Researcher: The target is the nucleoid-associated protein YbaB from Kutzneria, or possibly one domain of it. The site covers a strand, the loop after it and neighbouring helices, and the binder is an antibody Fv.

The target sequence is MTSYNEIYALAEEIDANISKARELAQTAMNRPYTVEIEPNLGTVTVTGAGELIAVDLDPRTLPTTMGRSLGAQVMAAIHHAESVARAAASQEMAPAPEAE

The starting antibody is VH: DVQLVESGGGLVQPGGSRKLSCSASGFTISLDSMHWVRQAPEKGLEWVAYINWNGSLIYYADTVKGRFTISRDDPKNTLFLQMTSLRSEDTAMYYCVRHTLLPDVPDPYFWGQGTTLTVSS VL: DIVMTQATSSVPVTPGESVSISCRSSKSIPDSGGNTKLYWFLQRPGQSPQLLIYRASNRASGVPDRFSGSGSGTAFTLTISRLEAEDVGVYYCMQSWYPPYTFGAGTKLELK

The predicted pose of the binder on its target:
Amino acid sequence: MTSYNEIYALAEEIDANISKARELAQTAMNRPYTVEIEPNLGTVTVTGAGELIAVDLDPRTLPTTMGRSLGAQVMAAIHHAESVARAAASQEMAPAPEAE
Amino acid sequence: DVQLVESGGGLVQPGGSRKLSCSASGFTISLDSMHWVRQAPEKGLEWVAYINWNGSLIYYADTVKGRFTISRDDPKNTLFLQMTSLRSEDTAMYYCVRHTLLPDVPDPYFWGQGTTLTVSS
Amino acid sequence: DIVMTQATSSVPVTPGESVSISCRSSKSIPDSGGNTKLYWFLQRPGQSPQLLIYRASNRASGVPDRFSGSGSGTAFTLTISRLEAEDVGVYYCMQSWYPPYTFGAGTKLELK
């Protein structure tokens, strides 16, 4: 006879696993990802959720780039960082492969 | 089991053409920048070409500009170097090199095994 | 072009000793918030080059702590303490600050 105590213990284990998965997802969404703005113009940083949180330009390279080109290069770096963050999130949230 | 494997080398006559390939396994190249670097027999390393992660920036060494074309096929996880007007001084081992733009990653450069091109009359 | 100069082409070494390898650049390689585009590679006999030091002073994954990089501006040094027989090969510095990207000519370490 399966006791209610055994059923409740399983339910508590499931709840703990869901809580742990929720914590891991929140940590992944908040993790920063920084990529370089090519060519050597600085960096951009996004969160794991893809939100832009920083653009840090290197003043030593700015005089050597064209102004119109700078905007395109920053946008490309933001898209790059979003792609990196998306790829990292997929790895962390992907279901574990079936055994065997 | 991260690997970069170059192919397509061999013997070619001066003035000829050849396309080198570099296949990646164990990772995808779609988020990385890539280089070709060559090494003539018993010589040092010479950078040849660069292509960034989305193909919007491409640089060549002056010694190959106008003759070599770097390209990438991210769905096939493959980098290419199309070479034309080959000269004897192009004889070298050609390496495919992975470069990540993530400033805090501990292995921003990873090298393939190389493929040998010999340009001989 | 930025010329990378490794003044010493060959250094005979004995296991257990310390050795330093110099690399000088013809123009300053800026320190962009710790992101100095200066790298050290080792090519062991018969092998592809492998990364040792990235951004002037950071050890790549799996590289023993007997390897250290230092320097800034135009002068960079790779130091190997307690050298082991497996450390023989050719050491190259490289800059990726400004194209064309360039390597030093290499410094060969060989056992006495």

Modeller: Every structure and binding effect here is a computed estimate, not a measurement. Numbering runs sequentially along each chain, without an antibody scheme.

Heavy-chain CDR-H3 lies along the target strand from Thr34 to Glu36. CDR-H2 surrounds target Glu38 and joins CDR-H1 against the helix carrying His80 and Val84. The light chain meets target Glu36, Asn40, Asp58 and Arg60. This design is our first baseline.

Researcher: How does binding shift, if at all, with heavy-chain Ser33His + heavy-chain Asn54Ile + light-chain Trp97Leu?

Modeller: It is predicted to shift downward. In the baseline, light-chain Trp97 rests against target Asn40 and Thr61, heavy-chain Ser33 grazes target Glu38, and heavy-chain Asn54 has no stable partner. The new design cannot be placed reliably, so its contacts cannot single out a cause.

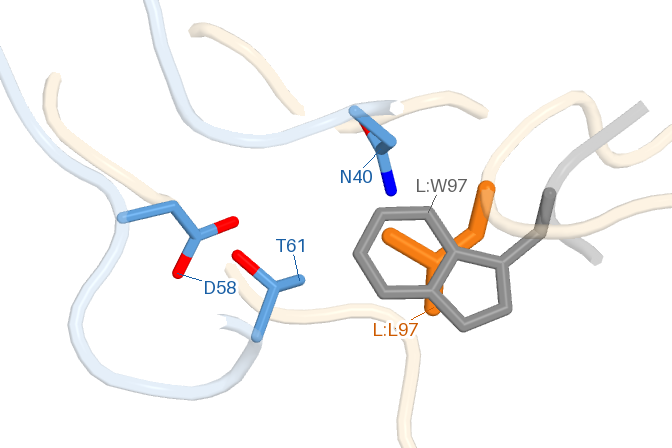
Light-chain Trp97Leu near target Asn40, Asp58 and Thr61, with the old side chain gray, the new one orange and target residues blue. These views use one predicted model apiece and draw its polar contacts as dashes; the text counts only contacts that most of the models share.

Researcher: With heavy-chain Trp53Tyr + light-chain Asp31Gln + light-chain Lys37His, does binding remain the same?

Modeller: No, it is predicted to decrease, again without a dependable structure. Heavy-chain Trp53 normally covers target His79 and His80, the light-chain Asp31 backbone bonds to target Arg60, and light-chain Lys37 forms a salt bridge with target Glu36. A smaller ring or a mostly uncharged histidine could each cost something.

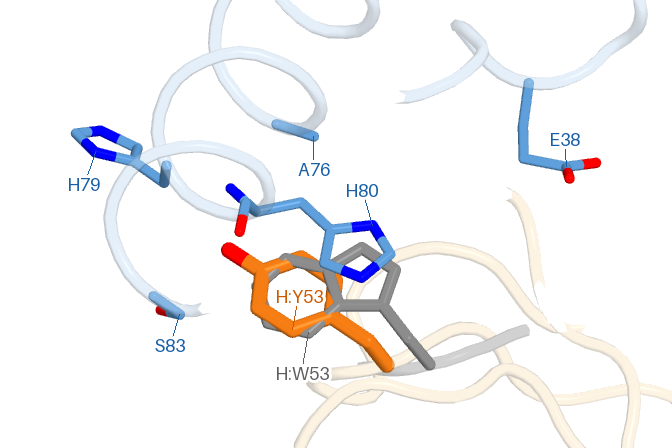
Heavy-chain Trp53Tyr near target Glu38, His79 and His80.

Researcher: What is the expected effect of light-chain Asp31Ser?

Modeller: It is expected to have little effect. This CDR-L1 residue bonds to target Arg60 through its backbone, which serine does equally well. Heavy-chain Leu101 loses its backbone bond to target Glu36, at no evident cost. The baseline stays.

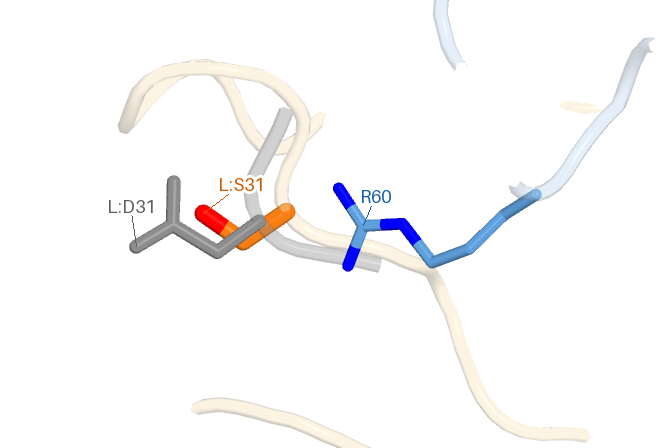
Light-chain Asp31Ser beside target Arg60.

Researcher: Is light-chain Gly33Asn likely to make the binder stickier?

Modeller: No, predicted binding is about unchanged, and we keep glycine. Neither residue makes a lasting contact from this part of CDR-L1.

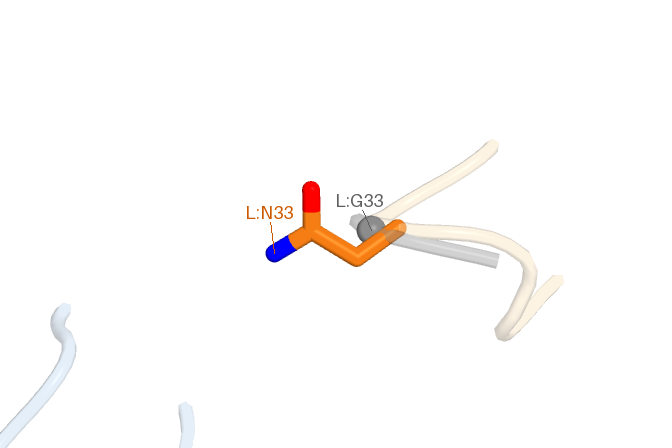
Light-chain Gly33Asn, with no target residue close enough to draw.

Researcher: What consequence does heavy-chain Asn54Phe have?

Modeller: Modelled binding becomes weaker. The asparagine has no stable target contact, and the phenylalanine design has no reliable placement, so contacts do not explain it. Isoleucine here also belongs to a weaker design, so perhaps this CDR-H2 turn needs a small polar residue to hold its shape.

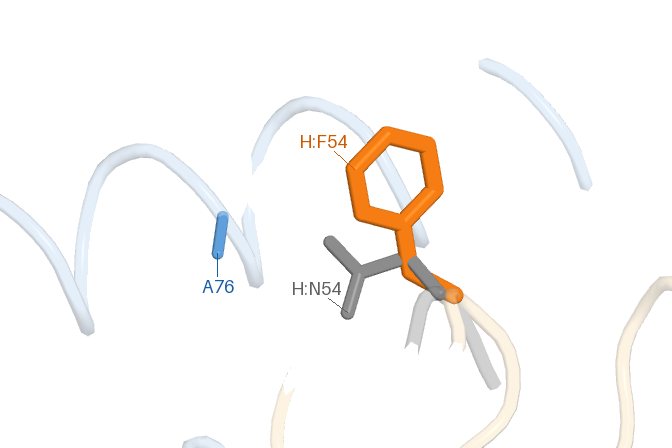
Heavy-chain Asn54Phe near target Ala76.

Researcher: Would I regret ordering light-chain Ser32Leu?

Modeller: Not really; predicted binding is about the same. A hydrogen bond to target Asp58 gives way to simple packing against it, and heavy-chain Pro103 gains contact with target Glu36. The exchange seems even, and the baseline stands.

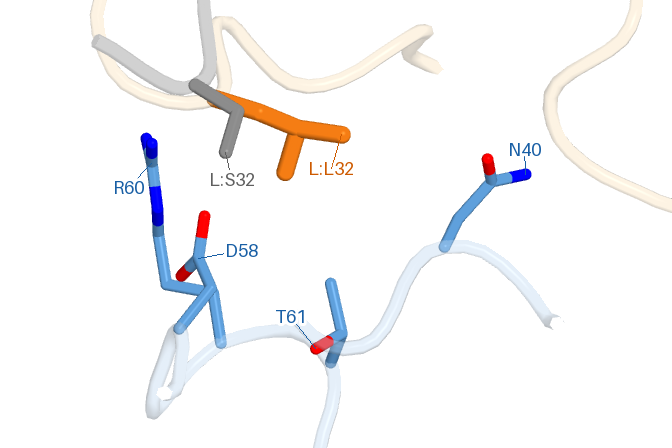
Light-chain Ser32Leu near target Asp58, Arg60 and Thr61.

Researcher: Which way does binding move with heavy-chain Tyr59Phe + Pro103Ser + Asp104Asn?

Modeller: It is predicted to move upward, making this the baseline. Heavy-chain Pro103 only leans on target Thr34, whereas serine forms a backbone-to-backbone hydrogen bond with it. Proline lacks an amide hydrogen, so replacing it plausibly lets CDR-H3 pair with the strand.

Heavy-chain Asn104 now brushes Thr34 and removes a negative charge near an acidic surface, while heavy-chain Phe59 gives up a faint contact with target Pro39. Heavy-chain Leu101 gains packing against target Glu36, and Leu102 beside it leaves target Val35. No single substitution can take the credit.

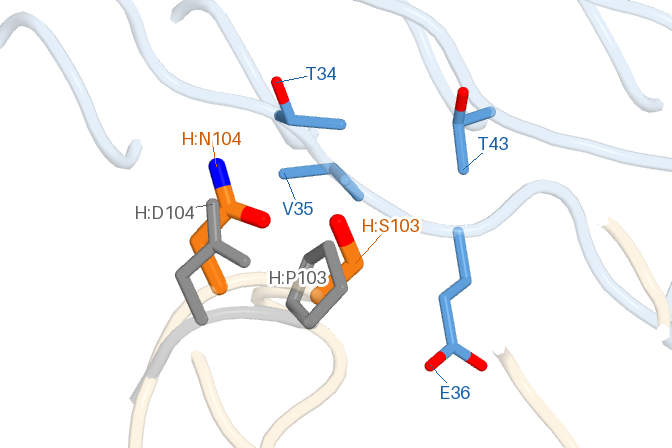
Heavy-chain Pro103Ser + Asp104Asn beside target Thr34, Val35 and Glu36.

Researcher: If heavy-chain Leu101Tyr + heavy-chain Leu102Asn + light-chain Trp97Leu are the only differences, does binding hold steady?

Modeller: No, it is predicted to fall. Heavy-chain Tyr101 touches target Val35 and Glu36, but loses leucine's backbone bond to Glu36 and its packing against target Glu38 and His80. Heavy-chain Asn102 only skims target Val84, a nonpolar surface that presumably suits leucine better. Light-chain Leu97 keeps the backbone bond to target Asn40 but loses tryptophan's packing. Any of these could contribute.

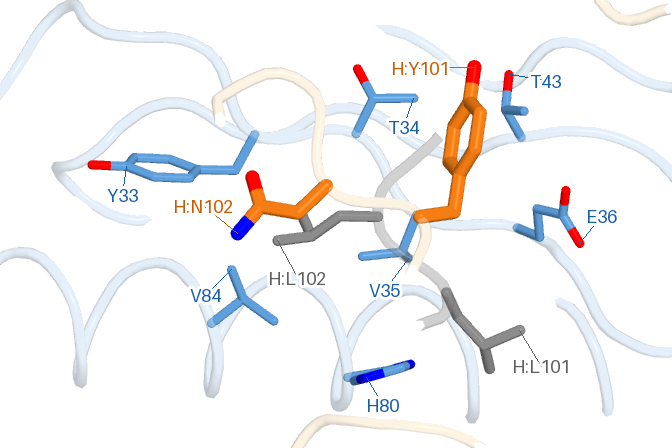
Heavy-chain Leu101Tyr + Leu102Asn near target Val35, Glu36, His80 and Val84.

Researcher: What should I expect from heavy-chain Leu101Val + light-chain Ser32Val + light-chain Gly33His?

Modeller: They are expected to diminish binding. Heavy-chain Val101 keeps the backbone bond to target Glu36 but no longer nestles against that residue. Light-chain Val32 swaps the hydrogen bond to target Asp58 for packing, and light-chain His33 finds no partner. Both light-chain positions tolerate other substitutions, which casts suspicion on the shortened heavy-chain residue without proving it responsible.

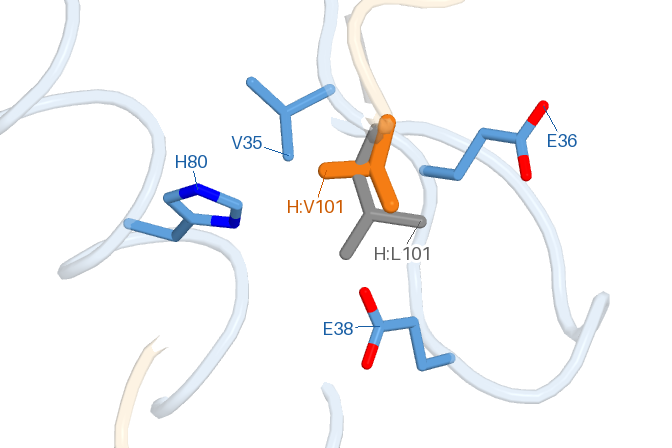
Heavy-chain Leu101Val near target Glu36, Glu38 and His80.

Researcher: Does heavy-chain Asn52Arg make the binder stickier?

Modeller: No, it is predicted to be less sticky. Asparagine hydrogen-bonds to target Glu38 and sits snugly against it. Arginine makes a salt bridge with Glu38 and bonds to its backbone and to target Gln73, while heavy-chain Leu101 loses packing against target Glu36. Those contacts hardly explain the decline. Perhaps confining a long, charged side chain costs more than its bonds repay.

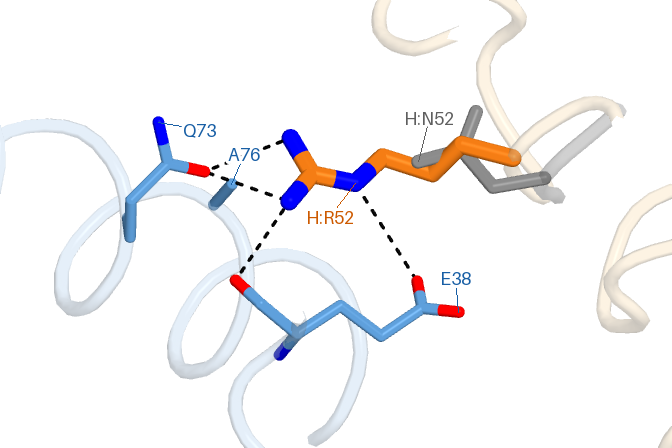
Heavy-chain Asn52Arg near target Glu38, Gln73 and Ala76.

Researcher: What do heavy-chain Leu31Pro + Ser33Tyr + Leu57Ile do to binding?

Modeller: Computed binding becomes weaker. Heavy-chain Pro31 keeps the backbone bond to target His80 and stays against target Val84, exchanging target Ser83 for Ala87. Heavy-chain Tyr33 bonds to target Glu38, but heavy-chain Tyr50 and Asn52 lose their own bonds to it, and heavy-chain Ile57 makes looser contact there than leucine. The new ring may displace the glutamate's existing partners, though it is not tested alone.

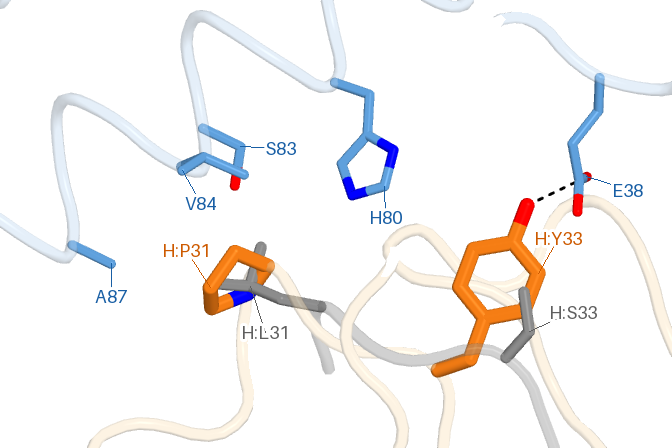
Heavy-chain Leu31Pro + Ser33Tyr near target Glu38, His80, Val84 and Ala87.

Researcher: Is heavy-chain Ser103Ile an order I would regret?

Modeller: No, it improves predicted binding and becomes the baseline. Isoleucine keeps the backbone bond to target Thr34 and adds packing against Thr34 and target Glu36. Its branched side chain favors an extended backbone and probably covers the carbon-rich parts of both residues.

Heavy-chain Asn104 also gains a bond to the backbone of target Pro32, and heavy-chain Ser33 one to target Glu38. Heavy-chain Trp53 slips off target His79 and light-chain Ser96 loses its bond to target Asn40, yet the balance is favorable.

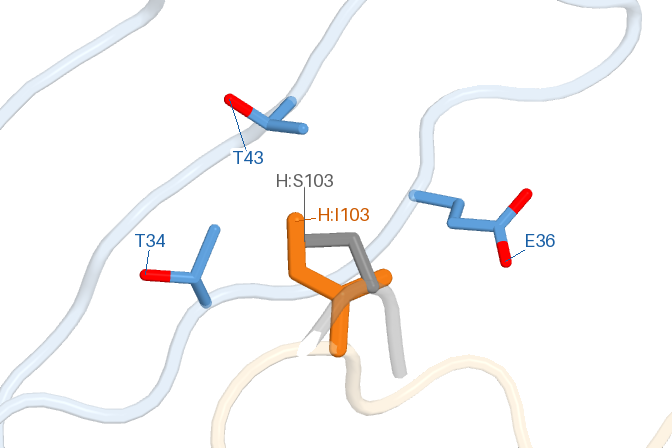
Heavy-chain Ser103Ile beside target Thr34, Glu36 and Thr43.

Researcher: How does binding shift with heavy-chain Asn52Tyr + Leu101Tyr + Leu102Phe?

Modeller: The predicted shift is downward. Heavy-chain Tyr52 presses against target Glu38, and heavy-chain Tyr101 bonds to it but loses the backbone bond to target Glu36. Heavy-chain Phe102 keeps target Val84, trading target Tyr33 for Val35. Heavy-chain Ser33 and Tyr50 let go of Glu38, and heavy-chain Asn104 loses a bond to the target Thr34 backbone. Despite some new peripheral contacts, the rings seem to disrupt the central hydrogen bonds.

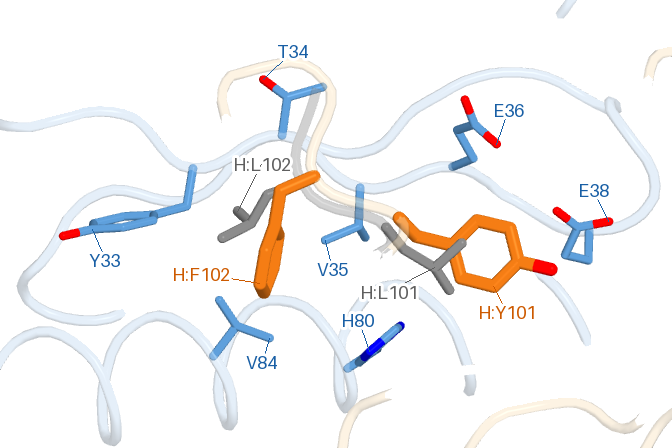
Heavy-chain Leu101Tyr + Leu102Phe near target Val35, Glu36, Glu38 and Val84.

Researcher: On this baseline, does light-chain Asp31Ser leave binding the same?

Modeller: Yes, it is predicted to remain about the same, and is not adopted. Aspartate and serine both just brush target Arg60, so the negative charge appears to contribute little.

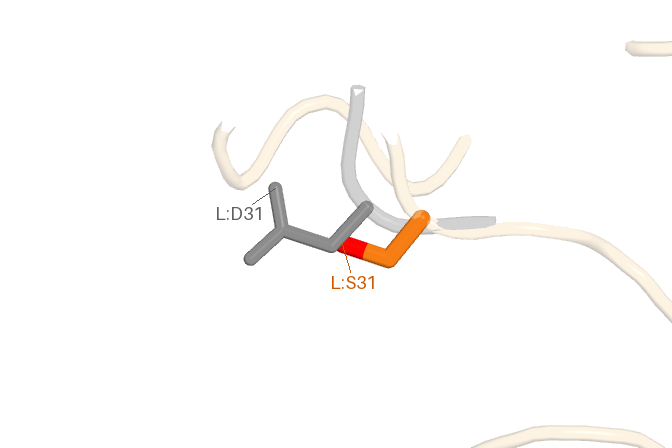
Light-chain Asp31Ser, with no target residue near enough to show.

Researcher: What is the expected effect of heavy-chain Leu31Arg + Leu57Val + Ile103Pro?

Modeller: They are expected to diminish binding greatly, and no trustworthy complex emerges. In the baseline, heavy-chain Leu31 lies against target Ser83 and Val84, heavy-chain Leu57 against target Glu38 and Pro39, and heavy-chain Ile103 pairs with target Thr34. Charge on a nonpolar patch, a shorter side chain and a missing amide hydrogen could compound one another.

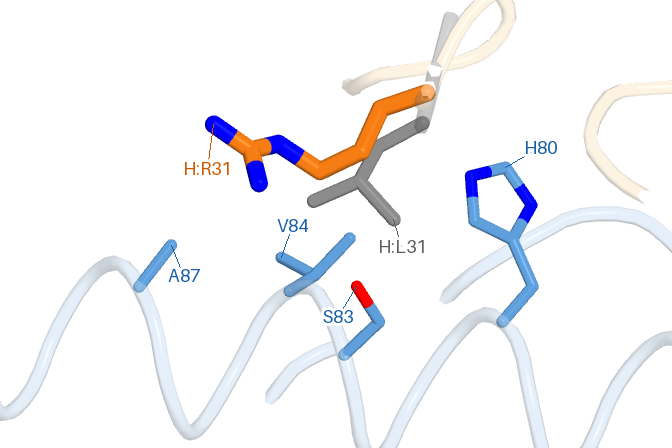
Heavy-chain Leu31Arg near target His80, Ser83, Val84 and Ala87.

Researcher: Are heavy-chain Phe59Tyr + heavy-chain Tyr109Val + light-chain Asp31Ser likely to make it stickier?

Modeller: Yes, it is predicted to be stickier and becomes the baseline. Heavy-chain Tyr59 regains a faint contact with target Pro39, and the light-chain Ser31 backbone bonds to target Arg60. Heavy-chain position 109 has no stable target contact with either residue, though valine might alter how CDR-H3 sits.

Heavy-chain Leu102 regains target Val35 and light-chain Asn35 bonds to target Glu36, while heavy-chain Ser33 and Leu57 lose contacts with target Glu38 and Pro39, respectively. Since light-chain Asp31Ser is neutral alone, the gain presumably needs at least one heavy-chain substitution.

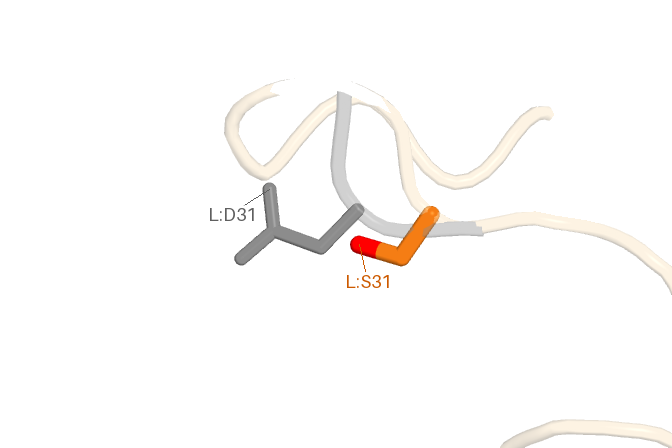
Light-chain Asp31Ser, with no target residue within drawing range.

Researcher: Which design is best overall?

Modeller: This last one, carrying heavy-chain Pro103Ile + Asp104Asn + Tyr109Val and light-chain Asp31Ser. Its predicted binding is far better than the starting design's, with moderate confidence in the interface.

Its sequence is VH: DVQLVESGGGLVQPGGSRKLSCSASGFTISLDSMHWVRQAPEKGLEWVAYINWNGSLIYYADTVKGRFTISRDDPKNTLFLQMTSLRSEDTAMYYCVRHTLLINVPDPVFWGQGTTLTVSS VL: DIVMTQATSSVPVTPGESVSISCRSSKSIPSSGGNTKLYWFLQRPGQSPQLLIYRASNRASGVPDRFSGSGSGTAFTLTISRLEAEDVGVYYCMQSWYPPYTFGAGTKLELK

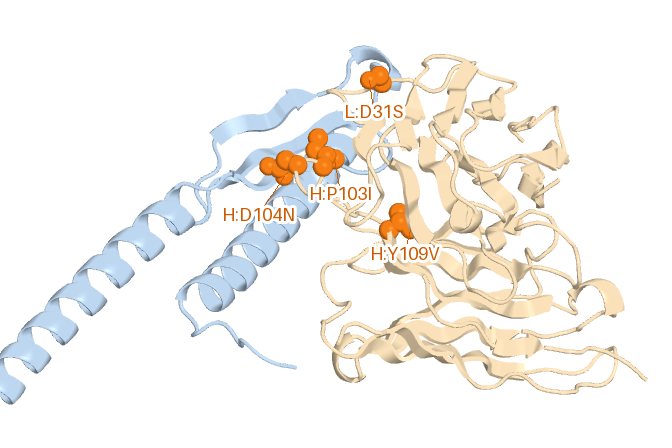
The final complex, with the target pale blue, the binder pale orange and side chains that differ from the start as orange spheres.

Researcher: What does this target want from a binder?

Modeller: The predictions favor a CDR-H3 that pairs with the target strand, backbone to backbone. Heavy-chain Leu101 bonds to target Glu36, heavy-chain Ile103 bonds to and covers target Thr34, and heavy-chain Asn104 reaches the neighbouring target backbone. Isoleucine over serine at heavy-chain 103 is the clearest isolated gain.

They also favor keeping heavy-chain Leu31, Trp53 and Leu102 as nonpolar cover for the target helix, heavy-chain Tyr50 and Asn52 as hydrogen-bond partners for target Glu38, light-chain Lys37 as the countercharge to target Glu36, and light-chain Trp97 against target Asn40. Much of that rests on combined substitutions. Light-chain positions 31 to 33 look more forgiving.

They disfavor arginine at heavy-chain 52 and phenylalanine at heavy-chain 54 and, less certainly, proline at heavy-chain 103 or new rings that crowd target Glu38 and displace its partners.